# Editing a minibinder against ribosomal protein uL29

The target is large ribosomal subunit protein uL29 from Candidatus Woesearchaeota archaeon.

Target sequence: MSRAMREIRSQSREELAKGLADLRKEMIKLGAERAKGAALKNPGEIARSRRAISRIMLALSEKEASAKHA

Starting binder sequence: MSELAKAFKKDIEEIKDKEVREAALSLLEAHVNGEEIGVSDLDPIKEKFPDQAETYAFLYAIFGELSDDPLNKVALLRKAVEAYDEIEELEQ

Predicted starting complex, target first:
Amino acid sequence: MSRAMREIRSQSREELAKGLADLRKEMIKLGAERAKGAALKNPGEIARSRRAISRIMLALSEKEASAKHA
Amino acid sequence: MSELAKAFKKDIEEIKDKEVREAALSLLEAHVNGEEIGVSDLDPIKEKFPDQAETYAFLYAIFGELSDDPLNKVALLRKAVEAYDEIEELEQ
Repeated sequence: MSRAMREIRSQSREELAKGLADLRKEMIKLGAERAKGAALKNPGEIARSRRAISRIMLALSEKEASAKHA
Repeated sequence: MSELAKAFKKDIEEIKDKEVREAALSLLEAHVNGEEIGVSDLDPIKEKFPDQAETYAFLYAIFGELSDDPLNKVALLRKAVEAYDEIEELEQ
């Protein structure tokens, strides 16, 4: 398990939900800039945000599954 | 079609490899038509095109985000995270 995933799994559901919302807003902004054909300031920013979103969604899905089996 | 599925279609259309792009679009269409897309549908893409690690990690991620089945969703997202972890190890 990577350090990034370990860090994310240690966060509360509320912290993860806020982080996800922030990243989705950023992805909408970057997607709109890319659709206009504009060069991105940081070309790897989309990839890093996608990786973070996937990790957060996994952690949230795992927490939801555990809560239902309690 | 959901807004999320529309956004992912645009991302899939930017995949350079025609065979990977067409396979991914076919799976997205199947999802829109109500089919369950799982790890077993995506693994053949990974096996056939292993040189595109970021692309197949992305495909696991988007179909995980789209999945309505909780177990399938976790399985897909785990595959995506595992693939991203492997990519990041190679980047070190």

All structures and outcomes here come from computational prediction and scoring, and none has been confirmed by experiment.

## Candidate 1: E54N

E54N, in binder helix 4, is predicted to be harmless. The glutamate forms a salt bridge with target R51, which the shorter, neutral asparagine only grazes. Binder E88 and E91 also pair with R51, which may make this bridge dispensable. The parent sequence stays.

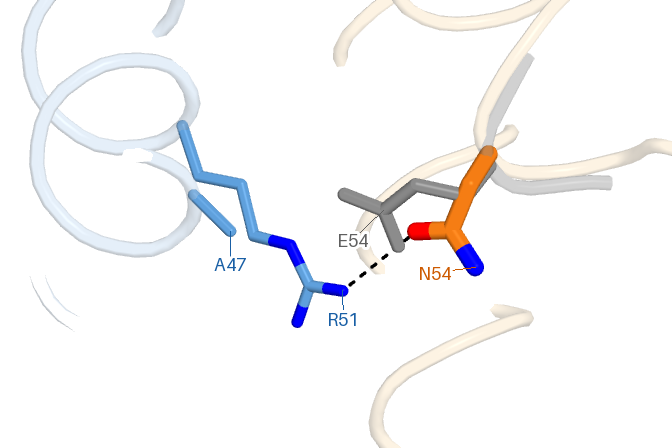
E54N beside target A47 and R51, with the old side chain gray, the new one orange and target residues blue. Only one of the repeated predictions is pictured each time, with dashes for its possible hydrogen bonds; the text counts only contacts that most of the models share.

## Candidate 2: K73T + V81W

K73T + V81W, both in helix 5, gives a far poorer predicted binder and is dropped. K73 only brushes target M57 and S61, whereas V81 nestles against target M5, R55 and L58. Tryptophan may be too bulky for that space, but the edited binder cannot be placed reliably, and neither edit is tested alone.

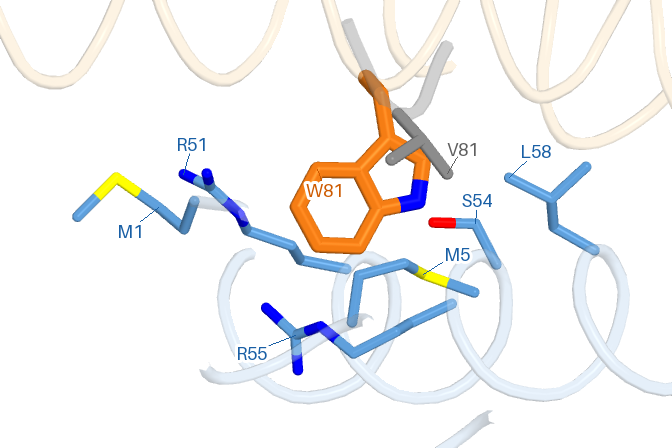
V81W with target M1, M5, R51, S54, R55 and L58.

## Candidate 3: D11E

D11E, in helix 1, leaves the score about level. Both acids form a salt bridge with target R50, so this pairing appears to tolerate an extra methylene. The parent sequence keeps D11.

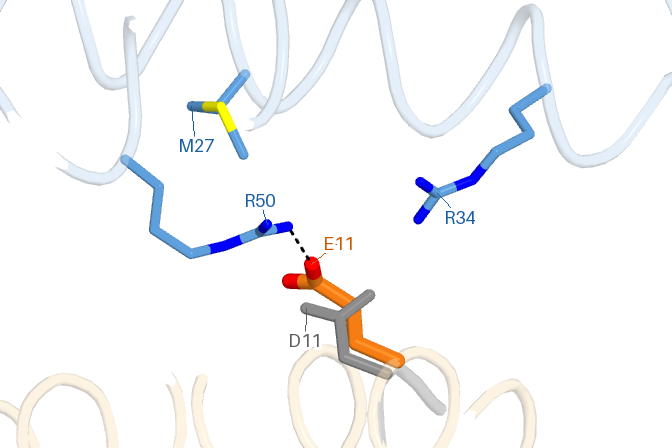
D11E with target M27, R34 and R50.

## Candidate 4: R78K

R78K, in helix 5, is predicted to be harmless. Lysine preserves the arginine's contact with target L58 but loses its salt bridge with target E62, suggesting that this bridge adds little. The edit is not kept.

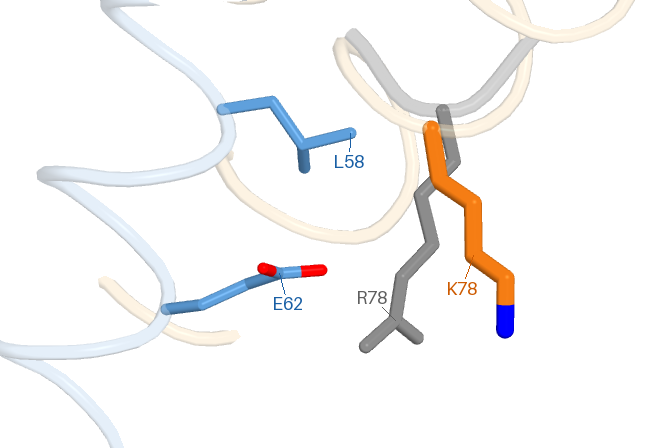
R78K with target L58 and E62.

## Candidate 5: L77Y + E88A

L77Y + E88A, in helix 5, is inferior by the score and is discarded. Tyrosine rests on target M57 and L58, as leucine does. Alanine gives up E88's salt bridges with target R51 and R55, and the bridges from binder R78 to target E62 and binder E91 to target R51 also vanish. Lost charge pairing is a plausible cause, though the tyrosine may contribute.

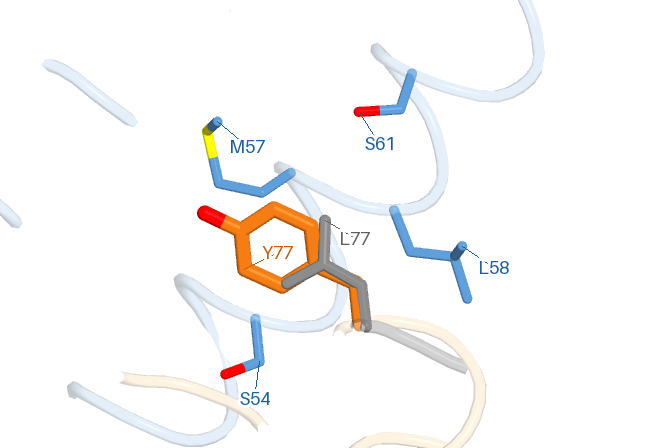
L77Y with target S54, M57, L58 and S61.

## Candidate 6: F58M + E65P

F58M + E65P, in helix 4, makes no clear difference to predicted binding. Methionine takes over the phenylalanine's contact with target R50. Proline still touches target M57 but cannot keep the glutamate's salt bridge with target R24. Helix 1 gains contacts with target M27, I28 and R34 while helix 5 loses some of its own, so the changes may offset one another. The parent sequence stands.

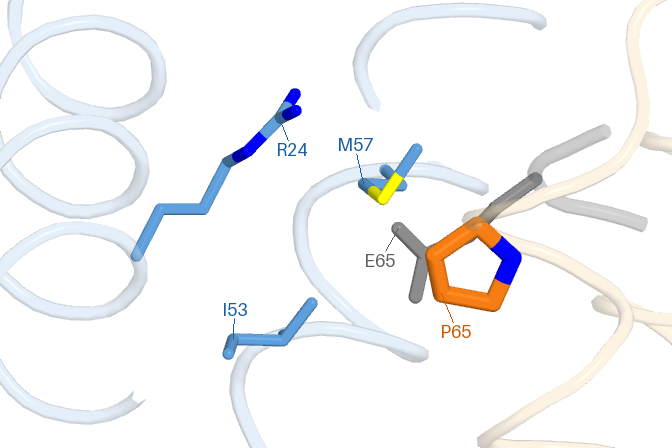
E65P with target R24, I53 and M57.

## Candidate 7: F58Y + L77F

With F58Y + L77F, in helices 4 and 5, the design is a far better predicted binder. The partners are unchanged: binder position 58 lies against target R50, and position 77 against target M57 and L58. Binder E65 loses its contact with M57.

Phenylalanine may cover the hydrophobic patch more fully than leucine, while tyrosine offers the arginine a ring with a polar edge. The gain cannot be assigned to either edit alone. Both enter the parent sequence.

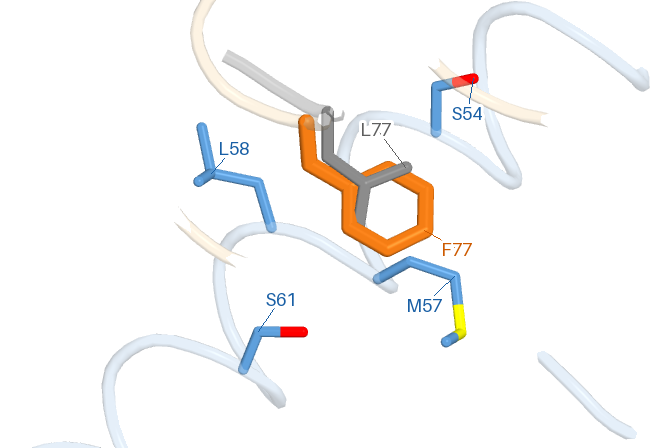
L77F with target S54, M57, L58 and S61.

## Candidate 8: V20M

V20M, in helix 2, is superior by the score and joins the parent sequence. Neither valine nor methionine makes lasting contact with the target, so the contacts do not explain the gain. An effect on the binder's own packing is possible.

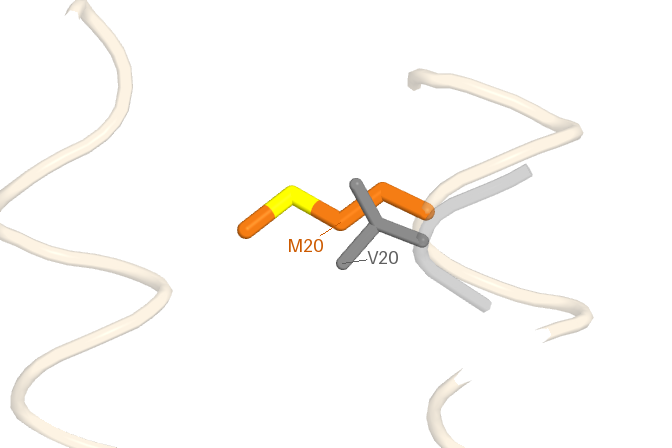
V20M, with no target residue close enough to be drawn.

## Candidate 9: A61E + F77M

A61E + F77M is predicted to destabilize the complex greatly and is rejected. In helix 4, A61 hardly reaches target S54, whereas glutamate presses against it and forms a hydrogen bond. In helix 5, methionine retains the contacts with target M57 and L58 and adds S54. More contacts need not mean a better fit: the cost of partly burying a charge, losing the aromatic ring, or both may outweigh them.

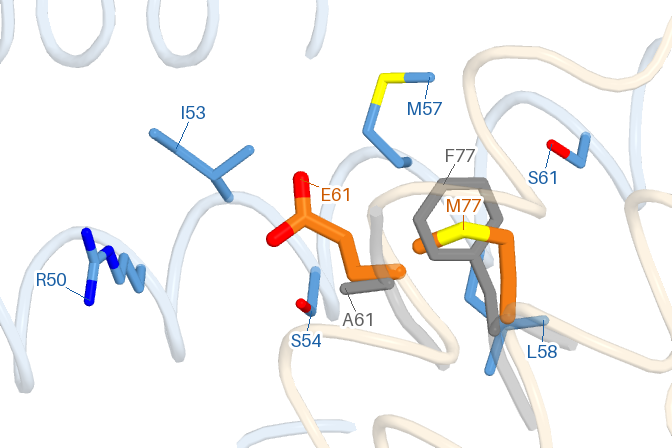
A61E and F77M with target R50, I53, S54, M57, L58 and S61.

## Candidate 10: E88K

E88K, in helix 5, is predicted to be very harmful. The glutamate lies along target R51 and forms salt bridges with both R51 and R55. Lysine holds neither, and binder E91 loses its bridge to R51 as well. A positive charge is probably repelled by these arginines, so E88 stays.

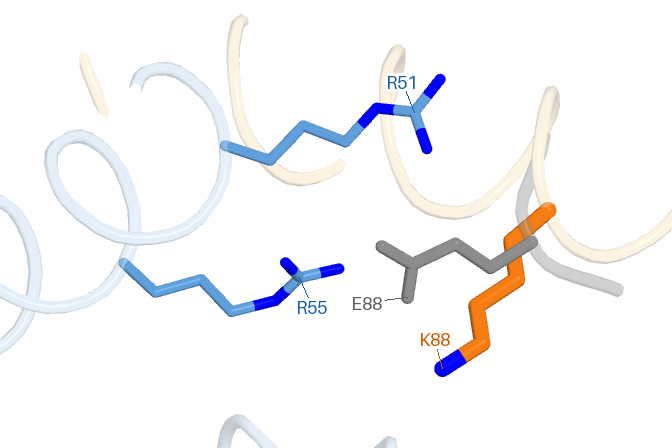
E88K with target R51 and R55.

## Candidate 11: E91W

E91W, at the end of helix 5, yields a much poorer predicted binder. A salt bridge with target R51 gives way to a glancing contact. Tryptophan can stack on arginine, but here it seems to offer little in return for the lost charge. The parent sequence retains E91.

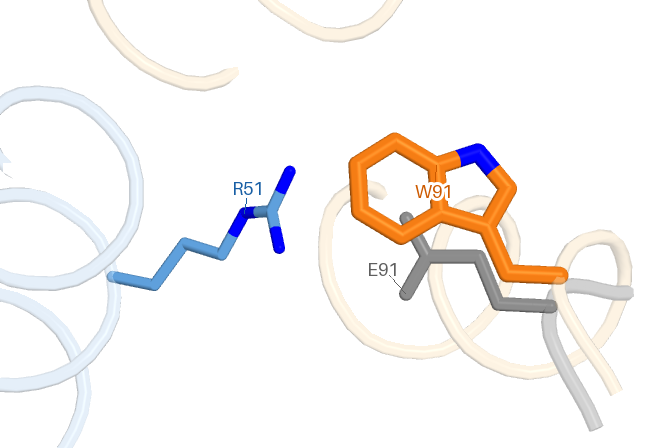
E91W with target R51.

## Candidate 12: Y58Q

Y58Q, in helix 4, is inferior by the score and is not adopted. Glutamine still lies against target R50, and binder P70 gains a contact with target E64. This single edit shows that the side chain at 58 matters, perhaps because tyrosine gives the arginine a broader, less polar surface than an amide does.

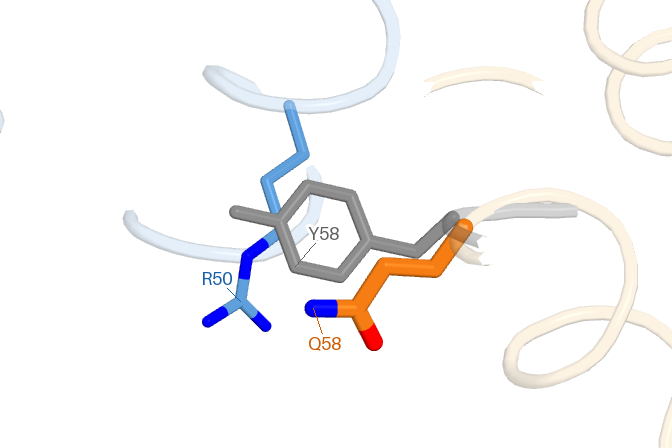
Y58Q with target R50.

## Candidate 13: Y58H + Y84G

Y58H + Y84G is predicted to destabilize the complex and is set aside. Histidine keeps the contact with target R50 and adds a hydrogen bond to it. Glycine removes the helix 5 ring that covers target R51 and S54, and binder D85 loses its hydrogen bond to target S2. The missing ring and glycine's low helix propensity could explain the decline, but histidine may share the blame.

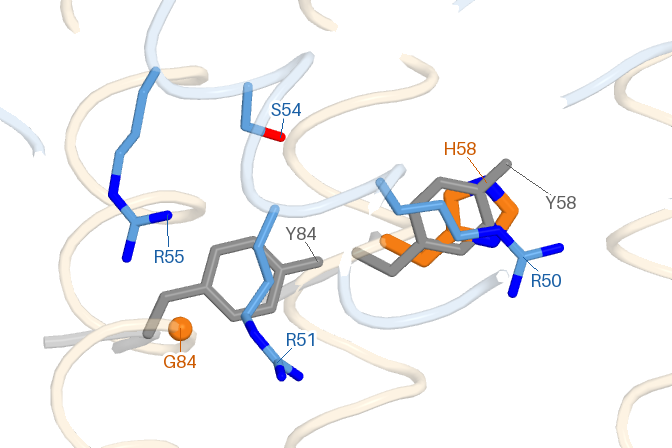
Y84G and Y58H with target R50, R51, S54 and R55.

## Candidate 14: E54Y + E88A

E54Y + E88A is far inferior by the score and is dropped. Tyrosine trades a salt bridge with target R51 for contact with target A47, while alanine forfeits the bridges to target R51 and R55. Binder E91 also releases R51, and the links from binder R78 to target E62 and binder D85 to target S2 disappear. R51 is left without an acidic partner, which probably costs more than the new packing repays.

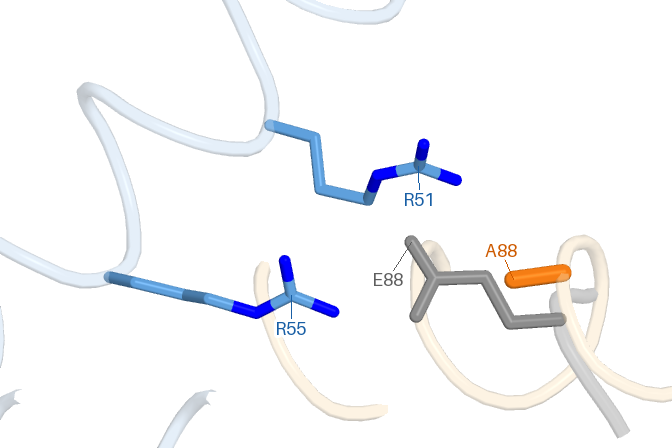
E88A with target R51 and R55.

## Candidate 15: E14R

E14R, in helix 1, is predicted to be harmless. A salt bridge with target R34 becomes a close contact between two arginines. Tolerance of a charge reversal suggests that this pairing contributes little, unlike the one at binder position 88. The parent sequence keeps E14.

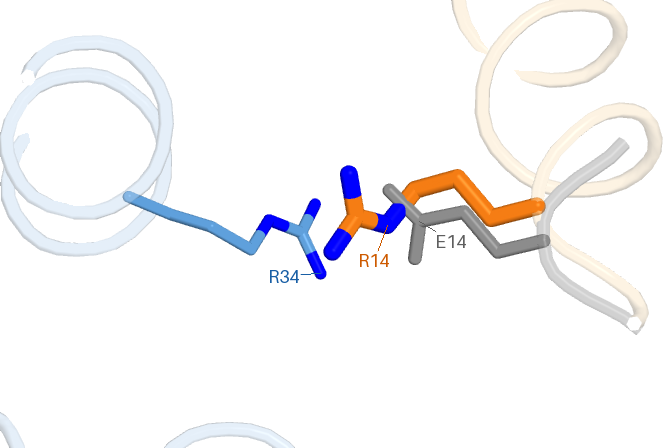
E14R with target R34.

## Candidate 16: E88D

E88D makes a far poorer predicted binder and is rejected. Aspartate still forms salt bridges with target R51 and R55, but it no longer lies along R51 as glutamate does. Charge alone therefore seems insufficient. The longer side chain may provide both packing and better bridge geometry, and glutamate also suits a helix better.

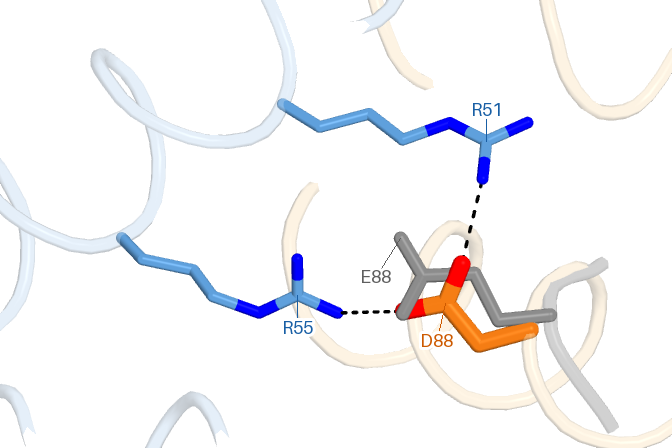
E88D with target R51 and R55.

## Candidate 17: P70K + F77M

P70K + F77M, in helix 5, is predicted to be harmful and is not kept. Proline touches target A65, whereas lysine contacts target E64 and forms a salt bridge with it. Methionine again meets target S54, M57 and L58. Both candidates carrying F77M decline, which hints that the ring matters, although neither isolates that edit.

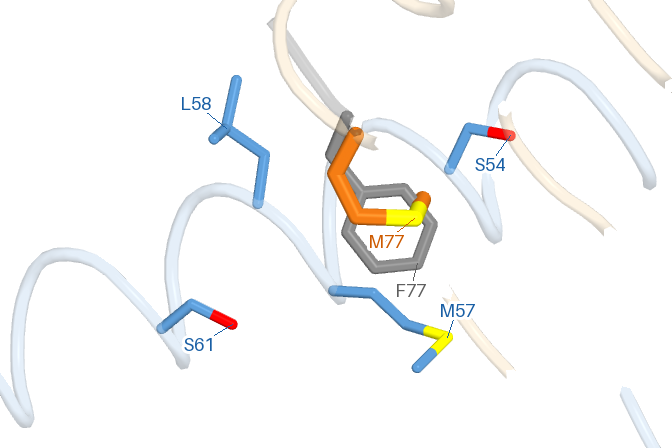
F77M with target S54, M57, L58 and S61.

## Candidate 18: Y84Q

Y84Q, in helix 5, gives a poorer predicted binder. Glutamine stays against target R51 but replaces the ring's packing against target S54 with a hydrogen bond. Together with the glycine variant, this suggests that a broad surface serves better here than a new polar link. Y84 remains.

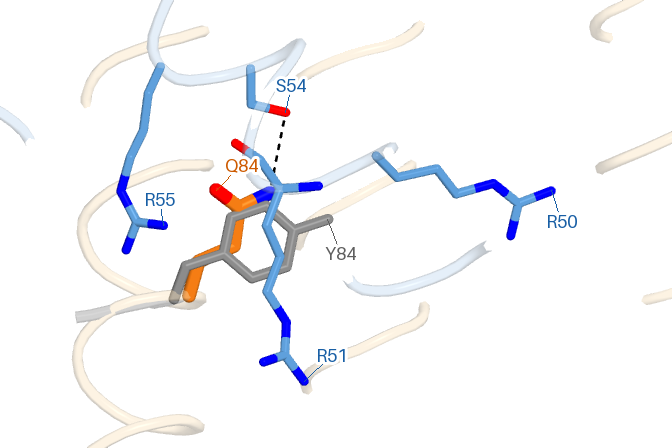
Y84Q with target R50, R51, S54 and R55.

## Candidate 19: D11E + F77R

D11E + F77R is inferior by the score and is discarded. E11 preserves the salt bridge with target R50, and R77 still lies against target M57 and L58. Since D11E alone is neutral in an earlier parent sequence, F77R is the likelier cause: it puts a flexible, charged side chain on a hydrophobic patch.

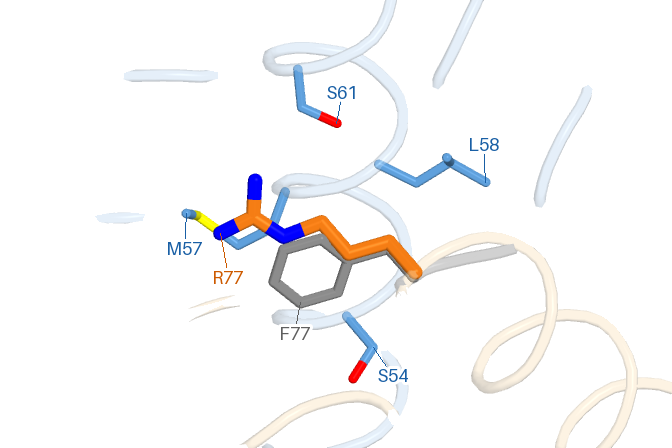
F77R with target S54, M57, L58 and S61.

## What this target wants from a binder

The best design is candidate 8, carrying V20M + F58Y + L77F. It is a far better predicted binder than the starting design, and its interface is modelled with confidence.

Final binder sequence: MSELAKAFKKDIEEIKDKEMREAALSLLEAHVNGEEIGVSDLDPIKEKFPDQAETYAYLYAIFGELSDDPLNKVALFRKAVEAYDEIEELEQ

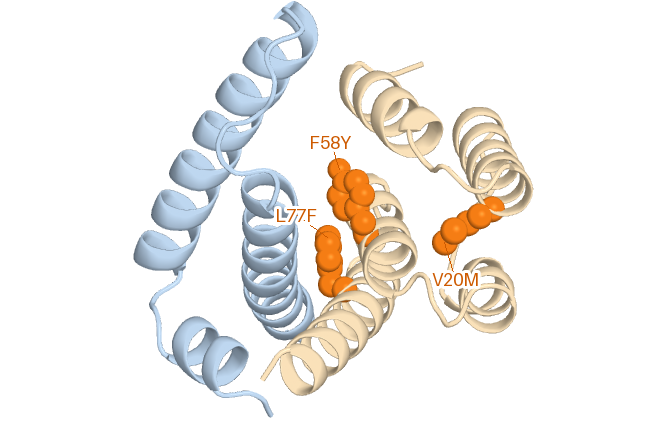
The final complex, with the target pale blue, the binder pale orange and the side chains that differ from the start as orange spheres.

The predictions favor a helix 5 that meets the target's hydrophobic patch with nonpolar side chains and its arginines with acids. Binder F77 covers target M57 and L58, while the compact V81 fits among target M5, S54, R55 and L58. Glutamate is preferred at binder 88, facing target R51 and R55, and at 91, facing R51. Binder D85 also pairs with R55, though it is never edited.

Tyrosine is favored over glutamine at binder 58, against target R50, and at 84, against target R51 and S54. Methionine is favored over valine at binder 20, away from the interface. The salt bridges made by binder E14, E54 and R78 each appear dispensable, and position 11 accepts either acid.

The predictions argue against shortening or reversing the charged side chain at 88 and against tryptophan at 91. Paired edits also cast doubt on tryptophan at 81, glutamate at 61, glycine at 84, and methionine or arginine at 77. In these models, an added hydrogen bond or salt bridge does not make up for a lost aromatic ring at 77 or 84.